# Substitutions in a minibinder against a DUF2087 protein

The target is a DUF2087 domain-containing protein from Syntrophomonas.

Target sequence: MENKKIISRENFIKRLLNIFLRSGLSEFPSDYTNLHVLLKSAILTLDKTAIFSEKEINRNLDYWISNISNLTPMKDIDHVTLRRMLVDAGYLTRNRDGSCYQVSLSGDGQPVFDDAIEQVDVIAVIKSEREEIARRKREYMEKLNSP

Starting binder sequence: QDEEFEEALDNFLEKLEELFGDGENEEDLEDAMQMVRKVVKKIAKNKKMSKEEMKEIMKDLFDMIKLFLPEDKQDKLEPLMSNFKDKLYKLLFQ

A model of the two together, with the target as the first chain:
Amino acid sequence: MENKKIISRENFIKRLLNIFLRSGLSEFPSDYTNLHVLLKSAILTLDKTAIFSEKEINRNLDYWISNISNLTPMKDIDHVTLRRMLVDAGYLTRNRDGSCYQVSLSGDGQPVFDDAIEQVDVIAVIKSEREEIARRKREYMEKLNSP
Amino acid sequence: QDEEFEEALDNFLEKLEELFGDGENEEDLEDAMQMVRKVVKKIAKNKKMSKEEMKEIMKDLFDMIKLFLPEDKQDKLEPLMSNFKDKLYKLLFQ
């Protein structure tokens, strides 16, 4: 058993904000940890106990992409590519004929995520940071305009 | 002297625009450019600014622009900001 690196809740959120809020995501991250943070963030929105048909999993992933796209630029990432990457990285399992998908509880080659990450509301975190940045911009501009 | 401040400003704004790149972050770029313009105007207006005051003002500006950028672009911003600070420093304190 190799000793895997643990991603803390704080580090997860930091990377999440860098990926989605600041970069204007146009392709999947090439950095191993950032890629897995993106993939984990997508799976957090799924019911861990559900069995999804292909149509159902596609609809859920498309909804997640749509919500992120309302908050930050997200080009050239579609739900089919995301689903394929989630299966390849071990976040989703699919049966032989592709009729059923489930959230995987564990997988080889994934980083270890702190259990506290399971409670992160990804959309809310991104929204909150966008609002905080807007507030800081407003305050700074007022400071610059002050005599 | 004012022409030299404007040249330094224009040069930096071009480099900042290149750093942000083409994309859907144009509002953030516009905000950053406006912040830079106002800072330069403030520096040019205060002929008696101390070196420490200028260092603080430039640091605050850099910290604000970093909020709009991913970490890899923040790393590229650092030398651009350093060069810009040095040019303004020479113009103000010669």

All structures here are computed, and every verdict on binding is a prediction drawn from them, not a measurement.

## Round 1: K38E and V39T

K38E and V39T, both in binder helix 2, leave the ranking essentially unchanged, so the starting design remains the running best. Binder K38 lies against target M141 and L144 and hydrogen bonds to N145, whereas glutamate keeps only the M141 contact. Threonine trades valine's packing against target L144 for a hydrogen bond to Y140, and binder D28 gains a salt bridge to target R130. The gains and losses may simply cancel.

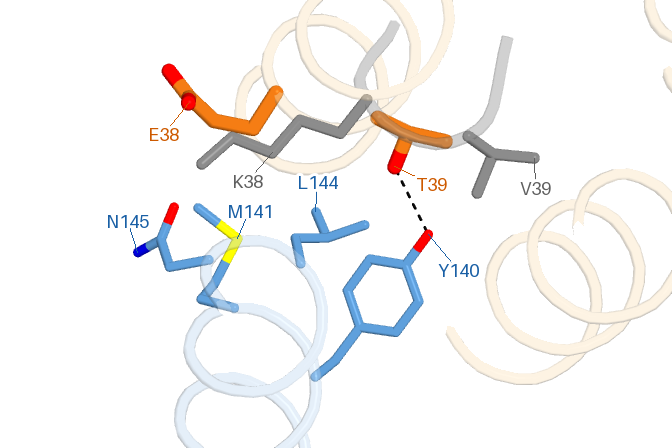
K38E and V39T, with old side chains in gray, new ones in orange, and target Y140, M141, L144 and N145 in blue. Throughout, dashed lines are the polar contacts of just the one model drawn; the text goes by what most predictions agree on, which may be fewer bonds.

## Round 2: Q34E and M35I

With Q34E and M35I, the modelled interaction gets weaker, and the pair is dropped. In helix 2, binder M35 spans target K137, Y140 and M141, but the shorter, branched isoleucine no longer reaches K137. Glutamate only grazes target M141, where glutamine had rested against it. Both substitutions thin the packing on the target helix, so either could be responsible.

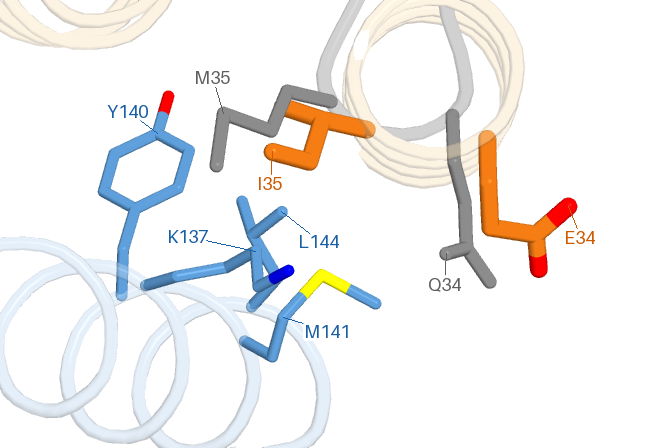
Q34E and M35I beside target K137, Y140, M141 and L144.

## Round 3: M35R and L69E

The variant carrying M35R and L69E ranks far worse and is discarded. It cannot be placed reliably on the target, so its contacts are unknown. Arginine would bring a positive charge to where methionine meets target Y140, M141 and the already positive K137, a plausible source of trouble. Binder L69, in a loop, hardly reaches target R22, though a charge there might disturb the binder's own fold.

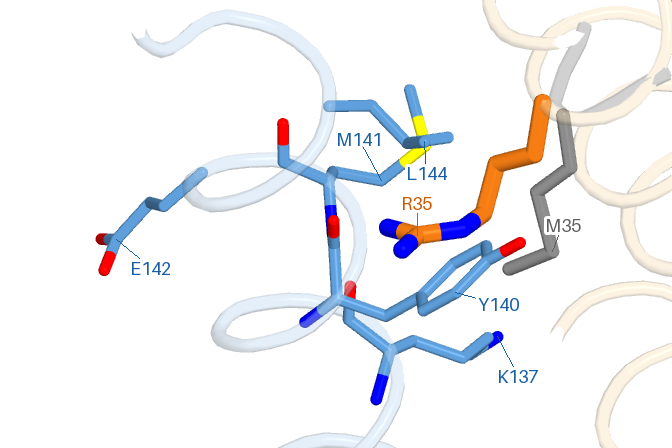
M35R laid onto the earlier design's pose, with target K137, Y140, M141, E142 and L144.

## Round 4: V39A and E71R

Combining V39A with E71R is computed to be unfavorable, and neither is kept. Alanine still contacts target L144. In helix 4, arginine retains the backbone hydrogen bond to target N18 but loses glutamate's salt bridge to target K14, as one would expect of a charge reversal. Some contacts appear elsewhere, yet binder M35 slips off target K137 and binder K38 loses target N145, which may add to the cost.

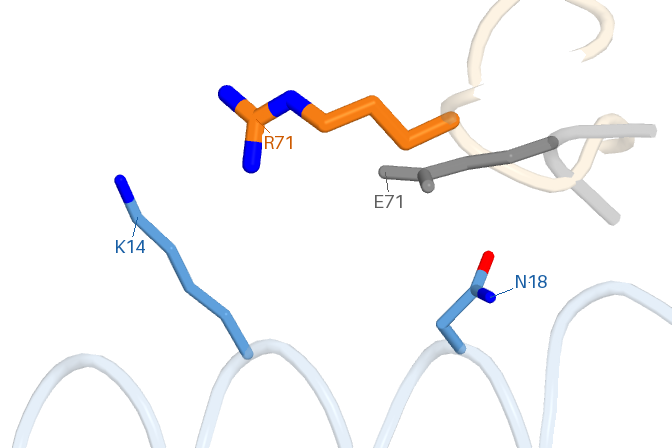
E71R with target K14 and N18.

## Round 5: L61Y and P70E

L61Y together with P70E is expected to reduce affinity sharply, so the starting design stands. Binder L61 in helix 3 only brushes target Y140, while P70 in the following loop sits against target R22 and S23. The variant has no trustworthy pose to compare. Losing proline could loosen the loop, or tyrosine could crowd its neighbours, but both explanations are guesses.

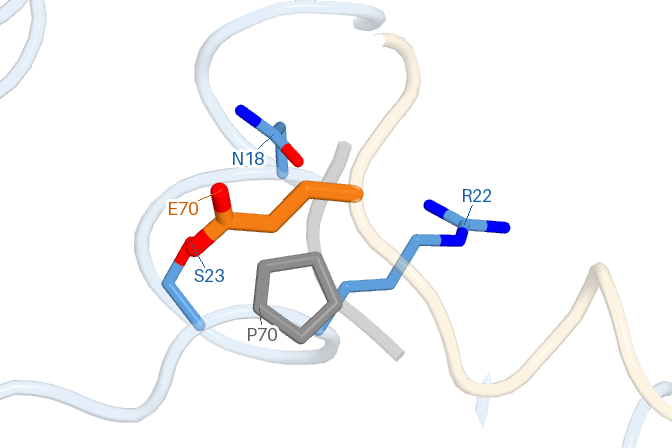
P70E near target N18, R22 and S23.

## Round 6: E24R and L67V

After E24R and L67V the design ranks about level with the running best, which stays. Binder E24, in a loop, rests on target P73, and arginine merely skims that area. In helix 3, L67 makes a backbone hydrogen bond to target R22 and leans on R136. Valine gives up both for target I133, while binder L61 settles against target Y140. The new nonpolar contacts may offset the losses.

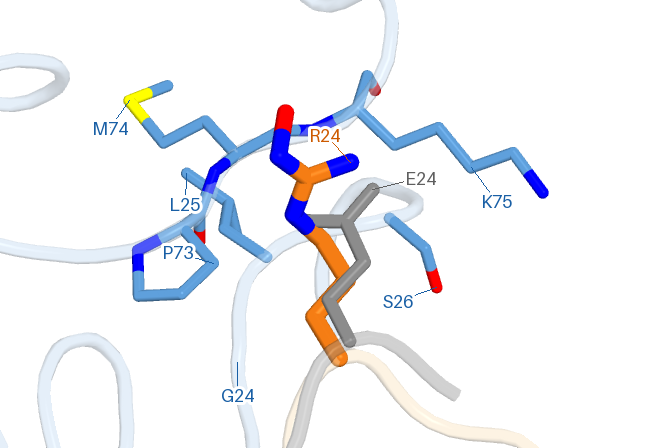
E24R, with the old binder laid onto the new pose, near target G24 to S26 and P73 to K75.

## Round 7: D28N and Q34E

D28N and Q34E make the modelled interaction stronger, and this variant becomes the running best. Both lie in helix 2. Aspartate had little contact with target K137, whereas asparagine, whose amide can donate a hydrogen bond, engages the backbone of target L21. Glutamate keeps the packing on target M141 and adds a salt bridge to K137. In helix 3, binder E56 also pairs with target K143.

Q34E formed no such bridge alongside M35I in round 2, so its value probably depends on its neighbours. Its share of this gain cannot be separated from that of D28N.

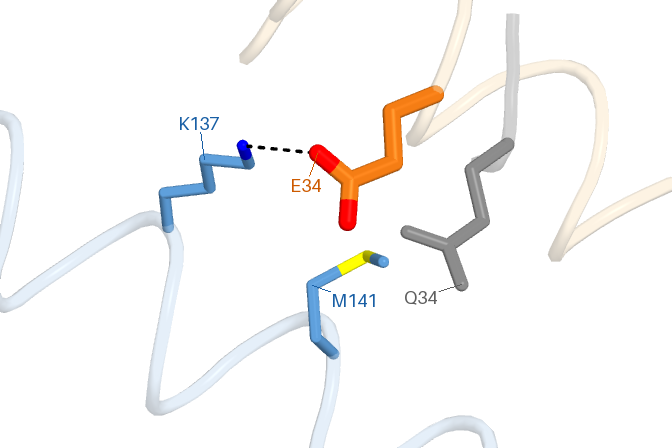
Q34E beside target K137 and M141.

## Round 8: K38W and V39F

Adding K38W and V39F is computed to be unfavorable, so both are set aside. Tryptophan contacts target M141 but lacks lysine's contacts with L144 and N145. Phenylalanine makes only glancing contact with target Y140 and L144, both of which valine packs against in the running best. Binder M64 also loses target Y140. The large rings seem to fit poorly between the helices, despite the hydrophobic surface on offer.

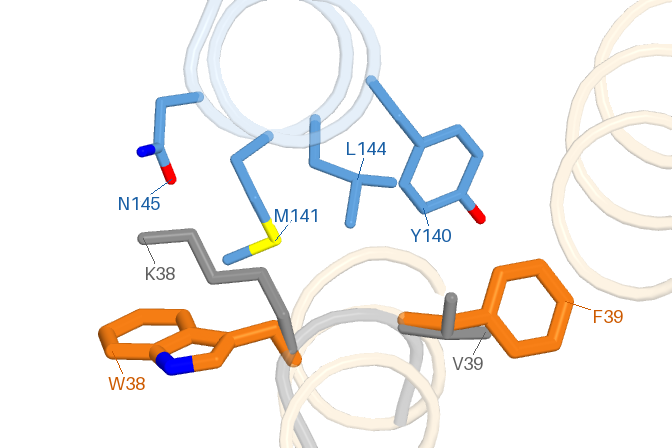
K38W and V39F with target Y140, M141, L144 and N145.

## Round 9: L67R and L69F

With L67R and L69F, the modelled interaction gets much weaker, and the running best is unchanged. Arginine keeps leucine's backbone hydrogen bond and finds a salt bridge to target E129, but its charge sits close to target R22 and R136. Repulsion is a likely contributor, along with the loss of the salt bridges from binder E34 and E56. Position 69 remains at the fringe of target R22.

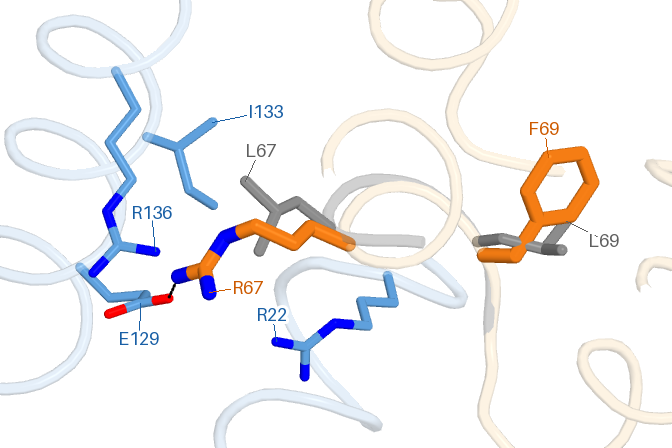
L67R and L69F with target R22, E129, I133 and R136.

## Round 10: L61K and L67M

The helix 3 pair L61K and L67M ranks far worse and is rejected. In the running best, binder L61 meets target Y140 through both packing and a backbone hydrogen bond, and L67 engages target R22 and R136. No dependable pose emerges for the variant. Putting a charge at a nonpolar site is the more drastic change, making L61K the likelier cause, although nothing isolates it.

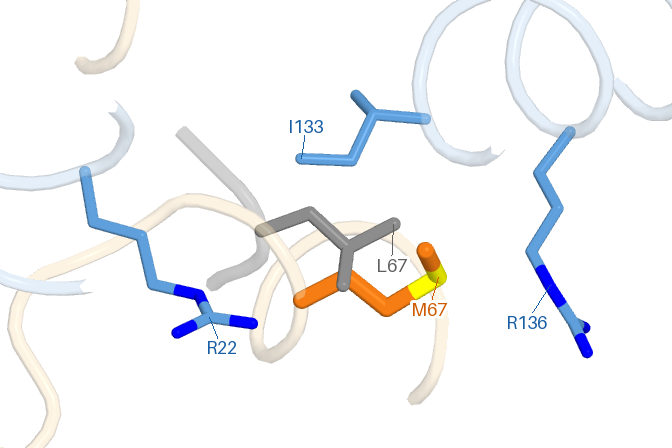
L67M near target R22, I133 and R136.

## Round 11: N25G and E34Q

N25G with E34Q is expected to reduce affinity, and the pair is not carried forward. Glycine removes the faint contacts that binder loop residue N25 has with target L21, R22, S23 and P73. Glutamine still lies on target M141 but cannot form the salt bridge to K137. This supports a role for the negative charge at 34, though a more flexible loop could also matter.

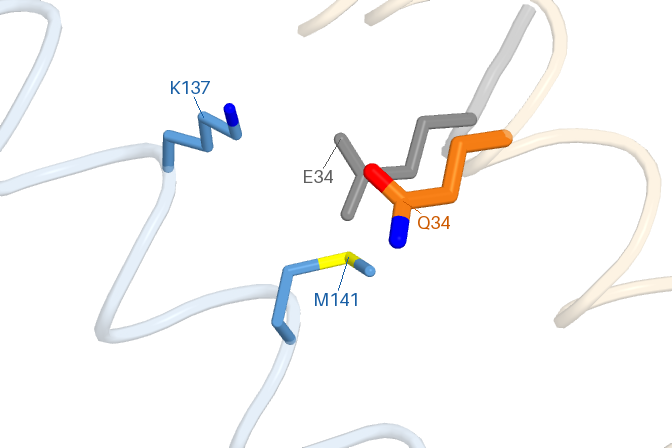
E34Q beside target K137 and M141.

## Round 12: E24V and K66P

E24V and K66P are computed to be roughly neutral and are not adopted. Binder E24 had only slight contact with target S23, whereas V24 and N25 now make backbone hydrogen bonds with that target loop. Proline, like the lysine it replaces in helix 3, scarcely meets target R22. The salt bridges from binder E34 and E56 disappear, perhaps cancelling the gain.

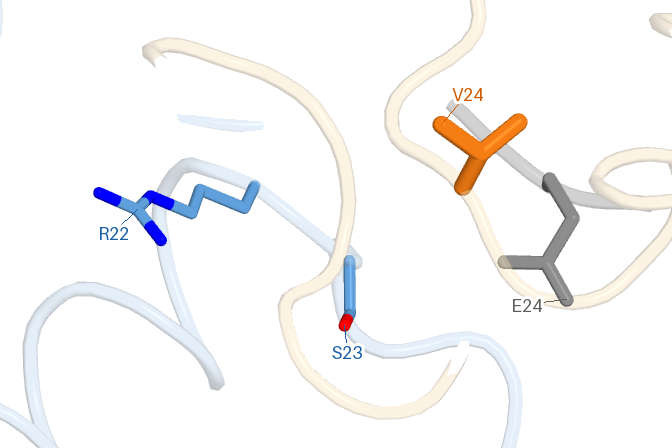
E24V with target R22 and S23.

## Round 13: G23D and P70W

The loop substitutions G23D and P70W rank worse, leaving the running best in place. Glycine sat at the edge of target K75, and aspartate now forms a backbone hydrogen bond with target G24. Tryptophan, for all its size, only grazes target N18 and R22, where proline had nestled against R22 and S23. Binder E34 and E56 again lose their salt bridges. With round 5, this hints that compact, rigid proline suits position 70.

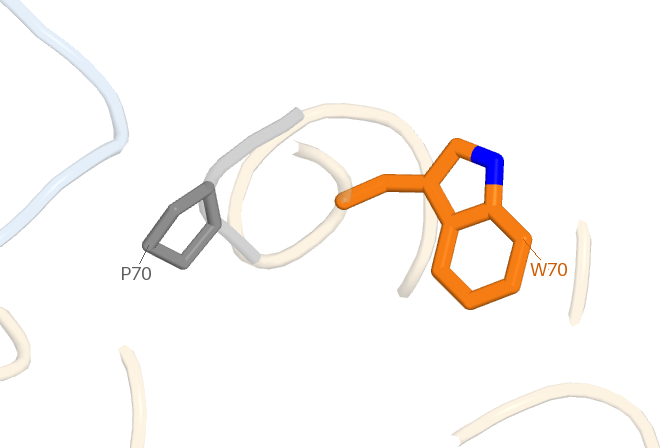
P70W, with the old binder laid onto the new pose and no target residue close enough to draw.

## Round 14: K38G and F62Y

K38G plus F62Y is expected to enhance affinity, and both join the running best. The contacts do not explain why. Glycine gives up lysine's hydrogen bond to target N145 and most of its contact with M141 and L144, while position 62 in helix 3 has no stable target contact before or after. Less bulk at 38 might let the helices settle, or tyrosine might act within the binder.

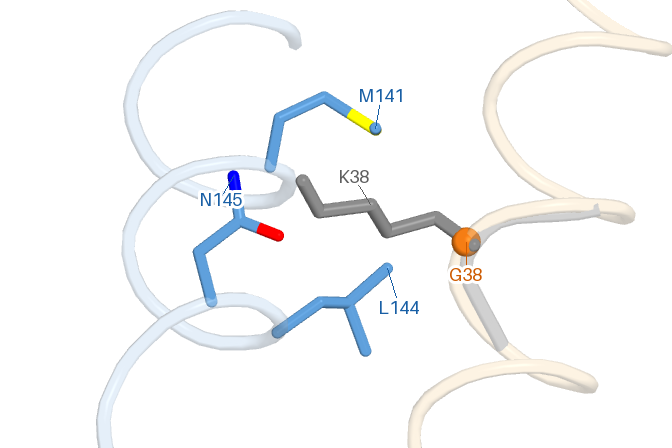
K38G beside target M141, L144 and N145.

## Round 15: N25T and M64V

The modelled interaction gets weaker with N25T and M64V, so neither is retained. Binder N25 now hydrogen bonds to the backbone of target R22, and threonine makes no lasting contact. In helix 3, M64 stretches across target R136, K137 and Y140, but valine misses R136. Binder E34 and M35 also lose their hold on target K137. As in round 2, a branched residue may be a poor replacement for methionine's reach.

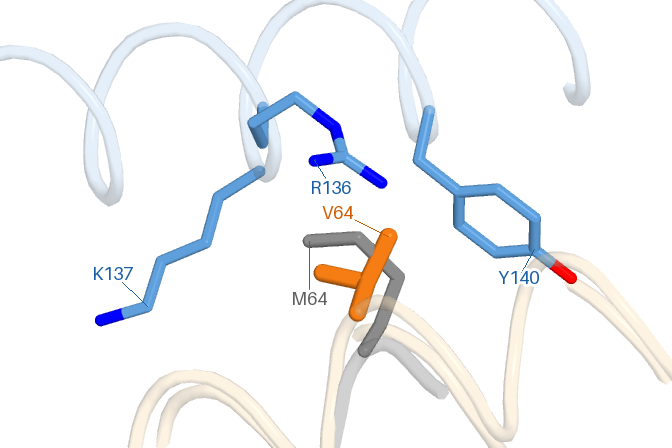
M64V with target R136, K137 and Y140.

## Round 16: K42Y and D72E

K42Y and D72E make no appreciable difference to the ranking, and the running best holds. In helix 2, tyrosine preserves lysine's packing on target L144 but not its hydrogen bond to the S146 backbone. In helix 4, glutamate reaches target N18 and S23 with hydrogen bonds that the shorter aspartate lacked. These may be balanced by binder E34 leaving target M141 and binder E56 leaving target K143.

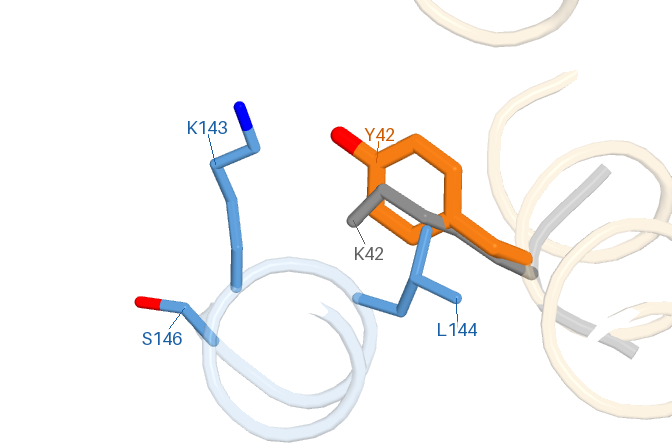
K42Y near target K143, L144 and S146.

## Round 17: E7A and K42Y

Paired with E7A, K42Y again ranks about the same and is not taken up. Position 7, in helix 1, has no persistent target contact with either side chain. Tyrosine once more keeps target L144, while the bond to S146 and the salt bridge from binder E56 are lost. The two rounds suggest that these polar contacts are dispensable when the packing remains.

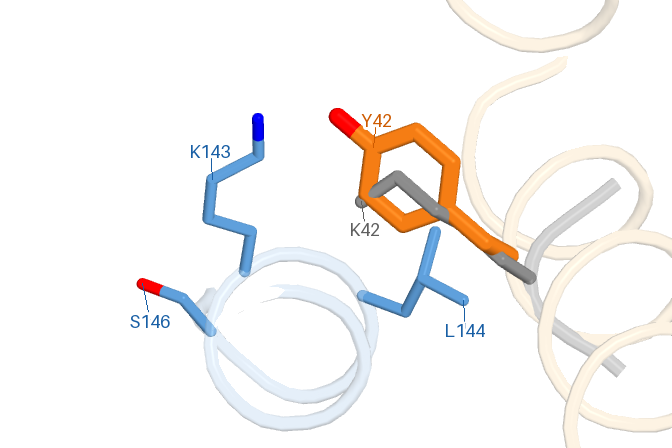
K42Y with target K143, L144 and S146.

## Round 18: E27D and L67N

E27D with L67N is computed to be unfavorable, and the pair is dropped. In helix 2, aspartate loses glutamate's marginal contacts with target P73 and R130. Asparagine keeps leucine's contacts with target R22 and I133 but replaces packing on R136 with a hydrogen bond. Binder E56 loses its salt bridge, and L61 its hydrogen bond to target Y140. Position 67 may prefer a nonpolar side chain even when a polar partner is available.

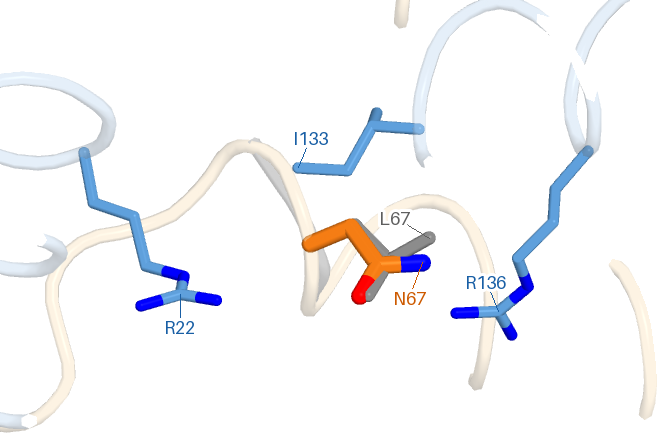
L67N beside target R22, I133 and R136.

## The final design and what the target wants

The overall best is the round 14 design, which carries D28N, Q34E, K38G and F62Y. It ranks far better than the start, and its interface is predicted with confidence.

Final sequence: QDEEFEEALDNFLEKLEELFGDGENEENLEDAMEMVRGVVKKIAKNKKMSKEEMKEIMKDLYDMIKLFLPEDKQDKLEPLMSNFKDKLYKLLFQ

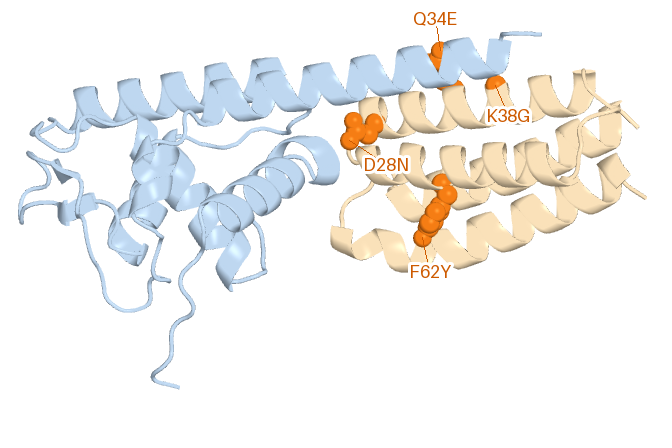
The final complex, with the target in pale blue, the binder in pale orange and side chains that differ from the start as orange spheres.

The predictions favor a nonpolar binder surface along the target helix from I133 to L144. Binder M35 and M64 supply long, flexible side chains around target K137 and Y140, supported by V39, L61, L67 and F68. Acidic residues border this patch, with binder D31 and E34 pairing with target K137, and E56 and D60 with target K143.

At target N18 to S23, the favored design uses hydrogen bonds from binder N25 and N28 to the target backbone, further bonds from the backbone of L67 and E71, and a proline at 70. Binder position 38 can do without a side chain, at least alongside Y62, and 42 accepts lysine or tyrosine.

Because substitutions came in pairs, advice on single positions is inferred. The predictions argue against positive charge at binder positions 35, 61, 67 and 71, shorter branched residues at 35 and 64, large aromatics at 38 and 39 together, a polar residue at 67, and replacing P70.